Interviewer: The target is a bacterial aminopeptidase, and the starting design is an 86-residue minibinder.

Target: MEPAQDRTIIPADYPELKQLVWSRDPLRPIPAEEAFSIYERNWRFVDERGLTRREADLIEDLARAFGGGVMLKSR

Starting design: SLIADMLREVKAYKKRALALDLPPDEKREVRNFFDRLRRYVKLYARLNRGTASLAQKQALQDRAQALMADEYIQLQKEAKAYAASQ

Backbone model:
């Protein structure tokens, strides 16, 4: 298992992240820290009520690993 | 402290954002955003009391500044559109 700092994320596996990276290849892995930044800076486009449990768990893990347990949610 | 500085910056940015010519329902959303951001900074301080390095706190400040700048740019566009619609 990869440590959180070295983990890569495939956006296609996560519906909201896939939409946030619409201009890129969703099958191309991105660094986990980049995924955290994308979620945090673009939170206004995330359908929070429609998050799958798997994606919600990812977001919590990212906040723990890269955000000190906090994600600063955009408007 | 750096956390206190961030809280002062959030307050100052909130004042600047609410000075924009926006519809009342947009102003309510702006207040909610900055109040939430203030609460997140305070939560960070509680969760990381005594354990966060200066570099980690600086990273939080950079994240907060980027988020506020992004939101302010969007609010300026909304204010321009609102003025044009009046």
């Amino acid at each position: 298992m990869e440590p959180a700092q070295d983990r890569t994320i495939i956006p296609a596996d996560y519906p909201e992240l896939k939409q946030l990276v619409w201009s890129r290849d969703p099958l191309r892995p991105i660094p986990a820290e980049e995924a955290f930044s994308i979620y945090e800076r673009n939170w206004r486009f995330v359908d929070e009520r429609g998050l799958t449990r798997r994606e919600a768990d990812l977001i919590e893990d990212l906040a723990r690993a890269f955000g000190g347990g906090v994600m600063l949610k955009s408007r | 402290s750096l956390i206190a500085d961030m809280l002062r910056e959030v307050k100052a940015y909130k004042k600047r954002a609410l000075a924009l010519d926006l519809p009342p329902d947009e102003k309510r959303e702006v207040r909610n955003f900055f109040d939430r951001l203030r609460r997140y900074v305070k939560l960070y301080a509680r969760l990381n009391r005594g354990t966060a390095s200066l570099a980690q706190k600086q990273a939080l400040q950079d994240r907060a500044q980027a988020l506020m700048a992004d939101e302010y740019i969007q609010l300026q566009k909304e204010a321009k559109a609102y003025a044009a619609s009046q």

Where do they meet?

Designer: Binder helices 2 and 3 lie against a target loop, G67 to R75, and nearby helical residues including E40, R41 and R44. Every structure and binding verdict here comes from computation rather than measurement.

Interviewer: Taking the best design so far as the baseline, how does L67K rank?

Designer: The variant is predicted to be stronger and becomes the baseline. On helix 3, leucine rests against target R41, L72 and S74. Lysine still touches L72 but adds hydrogen bonds to S74 and the backbones of E40 and L72, suggesting that this spot suits a long hydrogen-bond donor.

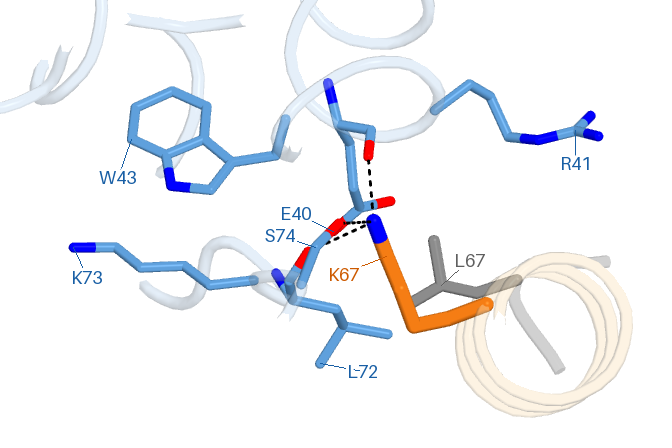
L67K near target E40, L72 and S74, with the old side chain gray, the new one orange and target residues blue. Here and below, any dashes link polar atoms that lie close in one sampled model; the description keeps to bonds found in a majority of the models.

Interviewer: What is expected from R63D+K67E+D70N+L75M?

Designer: Probably much weaker binding, with no reliable placement. These helix 3 mutations put acids where two basic side chains engage target E40, and remove the charge paired with target R41. Repulsion is plausible, though no mutation is isolated.

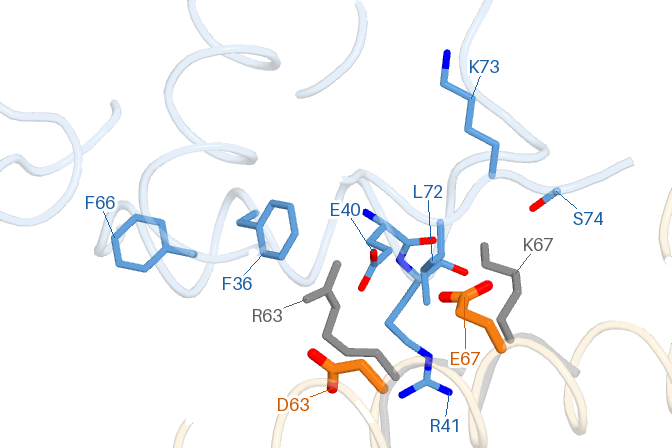
R63D+K67E overlaid on the earlier pose, near target E40, R41 and L72.

Interviewer: Would E71Y be a gain or a loss?

Designer: A large predicted loss. The helix 3 glutamate forms a salt bridge with target R75, which neutral tyrosine cannot replace. That may be why the variant finds no convincing pose.

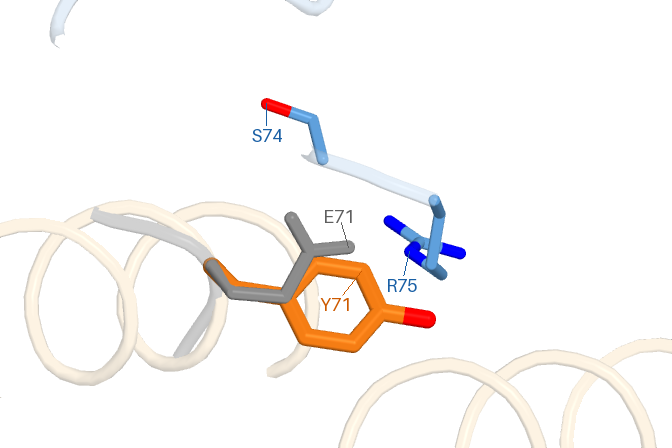
E71Y overlaid on the earlier pose, near target S74 and R75.

Interviewer: Which binds more strongly, N48R+R63K+A66E+L75D or the baseline?

Designer: The baseline, by a wide predicted margin. There, binder N48 hydrogen-bonds to the target's G68 backbone, while binder R63, A66 and L75 meet target E40, R41 and R75 respectively. The variant's placement is uncertain, and the four effects cannot be separated.

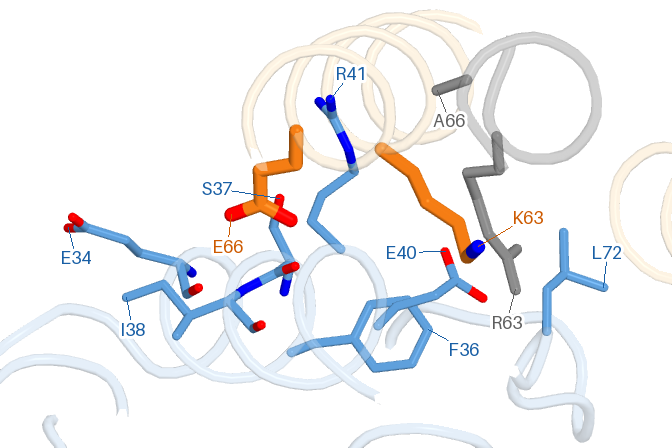
R63K+A66E overlaid on the earlier pose, near target F36, E40 and R41.

Interviewer: What is the outlook for R36D+Y44F?

Designer: Improved binding is predicted, so both helix 2 mutations carry forward. Aspartate touches target S74 without arginine's hydrogen bond to its backbone. Phenylalanine keeps tyrosine's contacts with target G68 and V70, so the hydroxyl seems dispensable. Binder F33 and K67 gain backbone hydrogen bonds with target S74, but neither mutation can take sole credit.

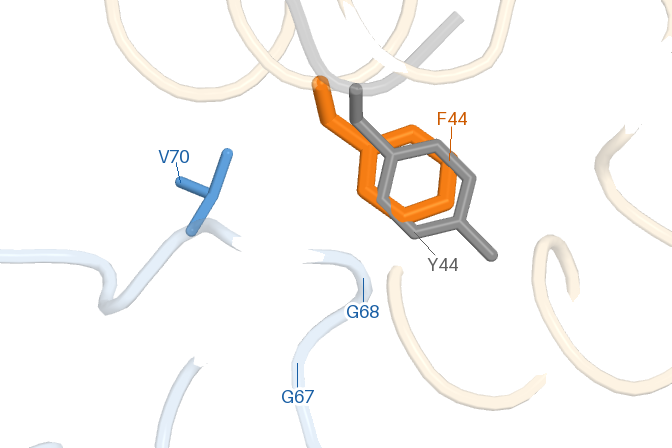
Y44F beside target G67, G68 and V70.

Interviewer: Is F44Q a gain or a loss?

Designer: A large computed loss, with no dependable pose. The ring lies against target G68 and V70, and flexible, polar glutamine probably covers that patch poorly.

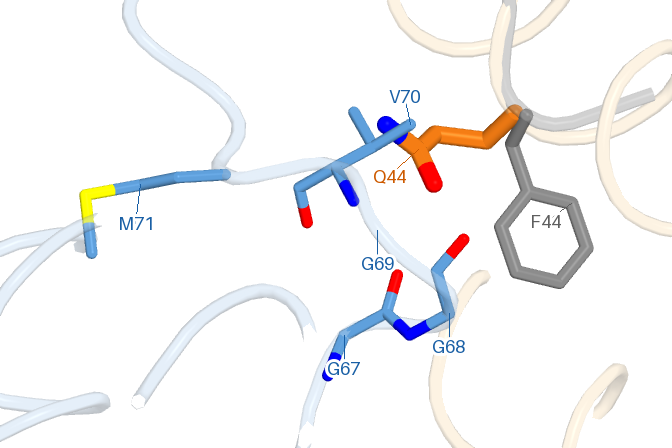
F44Q overlaid on the earlier pose, near target G68 and V70.

Interviewer: How does Q74N rank against the baseline?

Designer: They look equivalent in the prediction, so the baseline stays. Both amides only graze target R44 from helix 3, so shortening the side chain presumably costs little.

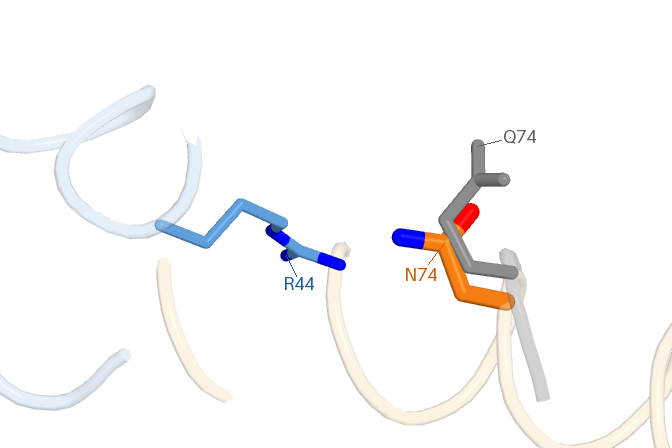
Q74N beside target R44.

Interviewer: What is expected from R63K alone?

Designer: Probably greatly diminished binding. Arginine contacts target F36, forms a salt bridge with E40 and hydrogen-bonds to the V70 backbone. Lysine keeps the charge yet yields no reliable pose, suggesting that arginine's flat, branched tip is needed to link the target's helix and loop.

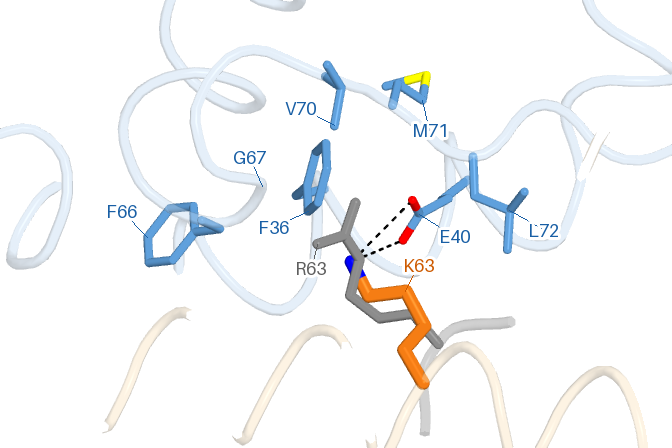
R63K among target F36, E40 and V70.

Interviewer: Would D36R+L60F help or hurt?

Designer: It is predicted to hurt badly. In the baseline, binder D36 touches target S74, and L60, on helix 3, touches target L72. The variant cannot be placed confidently, so its contacts offer no explanation.

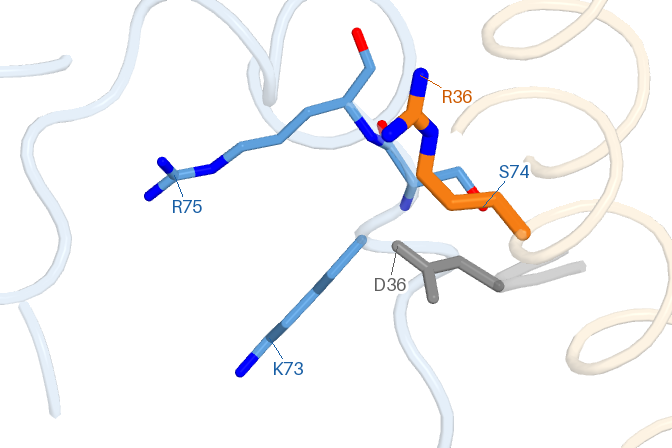
D36R overlaid on the earlier pose, near target K73, S74 and R75.

Interviewer: Which ranks higher, K67Y or the baseline?

Designer: The baseline is modelled as far stronger. Tyrosine keeps hydrogen bonds to the target's L72 and S74 backbones and leans on E40 and R41, but loses the bond to the E40 backbone. That bond, or lysine's charge, may matter more than added bulk.

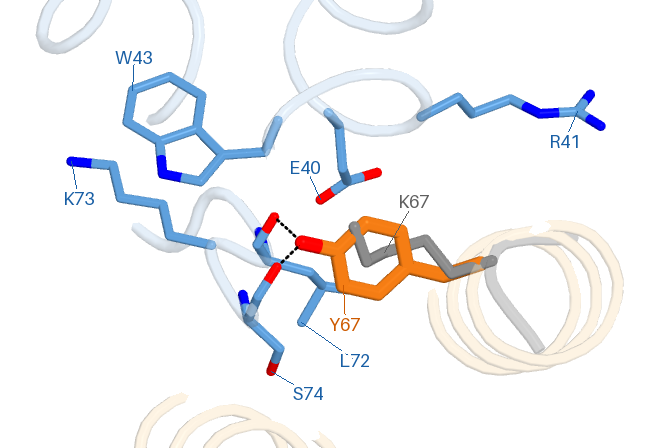
K67Y among target E40, R41, L72 and S74.

Interviewer: What should L43F do?

Designer: Binding is expected to fall sharply, with no settled pose. The helix 2 leucine sits against target V70, where a larger, rigid ring may not fit.

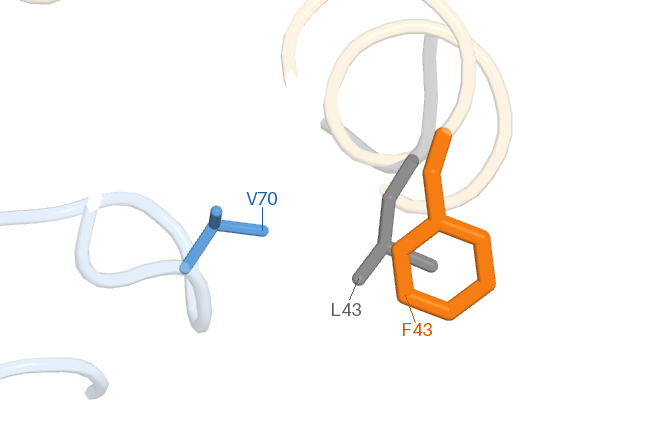
L43F overlaid on the earlier pose, beside target V70.

Interviewer: Is F44Y+L60F+A64L+E78T a gain or a loss?

Designer: A predicted gain, and all four join the baseline. Binder F60 reaches target V70 as well as L72, while Y44 keeps target V70 but loses G68. On helix 3, position 64 still only brushes target L72, and 78 has no lasting contact before or after. Broader coverage by F60 could help, but L60F also appears in a much weaker prediction, so its value may depend on its companions.

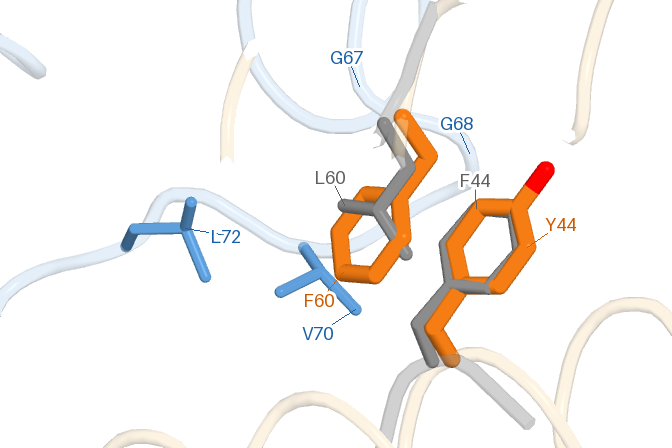
F44Y+L60F near target G68, V70 and L72.

Interviewer: How does D36R rank against this baseline?

Designer: Neither is predicted to be stronger, so D36 stays. Arginine makes fuller contact with target S74, while binder L37 loses target L72. Charge at 36 seems to matter little here.

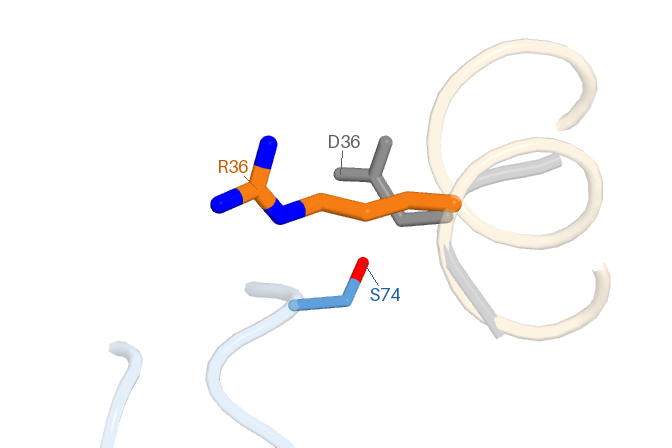
D36R beside target S74.

Interviewer: What is the expected outcome of Y44Q?

Designer: Probably much weaker binding. Tyrosine covers target V70, and glutamine again leaves the placement uncertain. Both rings appear in improved designs, which points to a need for aromatic surface.

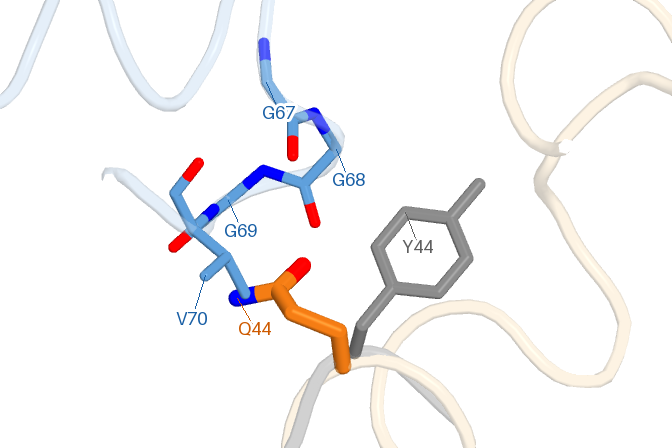
Y44Q overlaid on the earlier pose, near target G68 and V70.

Interviewer: Would K67L be a gain or a loss?

Designer: A loss, as modelled. Leucine still touches target L72 and S74, but its side chain cannot hydrogen-bond to their backbones or that of E40. Binder F33 also loses its hold on target S74. This supports a role for lysine's polar tip.

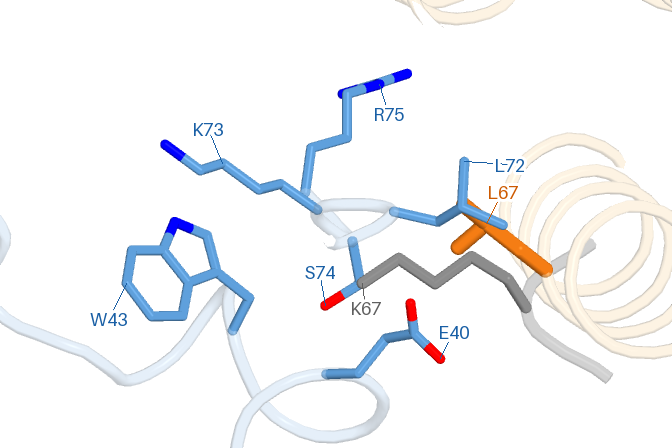
K67L among target E40, L72 and S74.

Interviewer: How does N48L+K67D compare with the baseline?

Designer: The baseline is predicted to be far stronger, and the variant has no trustworthy pose. Leucine lacks the amide that meets the target's G68 backbone, and aspartate puts negative charge near target E40 and the backbone oxygens lysine engages. Either could be responsible.

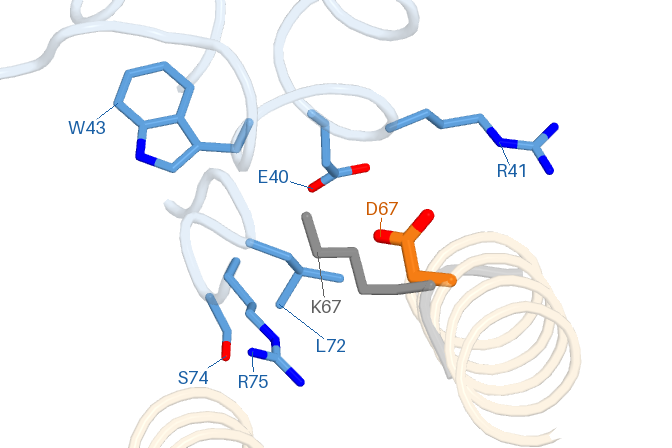
K67D overlaid on the earlier pose, near target E40, L72 and S74.

Interviewer: What is expected from L47V+Q74W?

Designer: Probably greatly diminished binding. On helix 2, valine loses leucine's contact with target G69. Tryptophan lies against target R44 and F45, where glutamine only skims R44. The binder shifts, making new bonds to the loop but losing its E26 salt bridge with target R75 and its F33 contacts with target S74. The trade seems unfavorable, whichever mutation drives it.

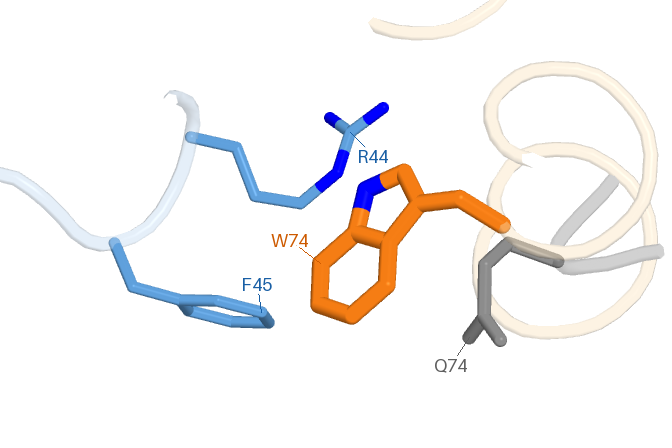
Q74W beside target R44 and F45.

Interviewer: Which design is best overall?

Designer: The one carrying R36D+L60F+A64L+K67's founding mutation L67K+E78T, with position 44 back at tyrosine. It is predicted to bind far better than the start, with a confidently modelled interface.

Final design: SLIADMLREVKAYKKRALALDLPPDEKREVRNFFDDLRRYVKLYARLNRGTASLAQKQAFQDRLQAKMADEYIQLQKTAKAYAASQ

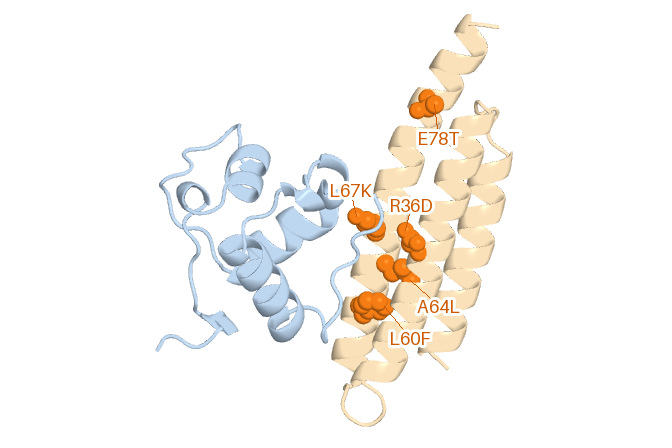
The final complex, with the target pale blue, the binder pale orange and side chains that differ from the start as orange spheres.

Interviewer: What does this target want from a binder?

Designer: The predictions favor long, basic hydrogen-bond donors on helix 3: arginine at 63 and lysine at 67, each linking target E40 to the loop backbone. Around them, binder D70 pairs with target R41, and binder E26 and E71 with target R75.

They also favor hydrophobic cover for the loop around target V70 and L72, including leucine at 43 and an aromatic ring at 44. Binder F33, L37, Y40, L47 and F60 complete that surface, and N48 bonds to the loop backbone, though none of these is varied alone. Positions 36 and 74 show some tolerance.

The predictions disfavor lysine at 63, leucine or tyrosine at 67, glutamine at 44, phenylalanine at 43 and tyrosine at 71. Acids at 63 or 67 also look risky, although they appear only alongside other mutations.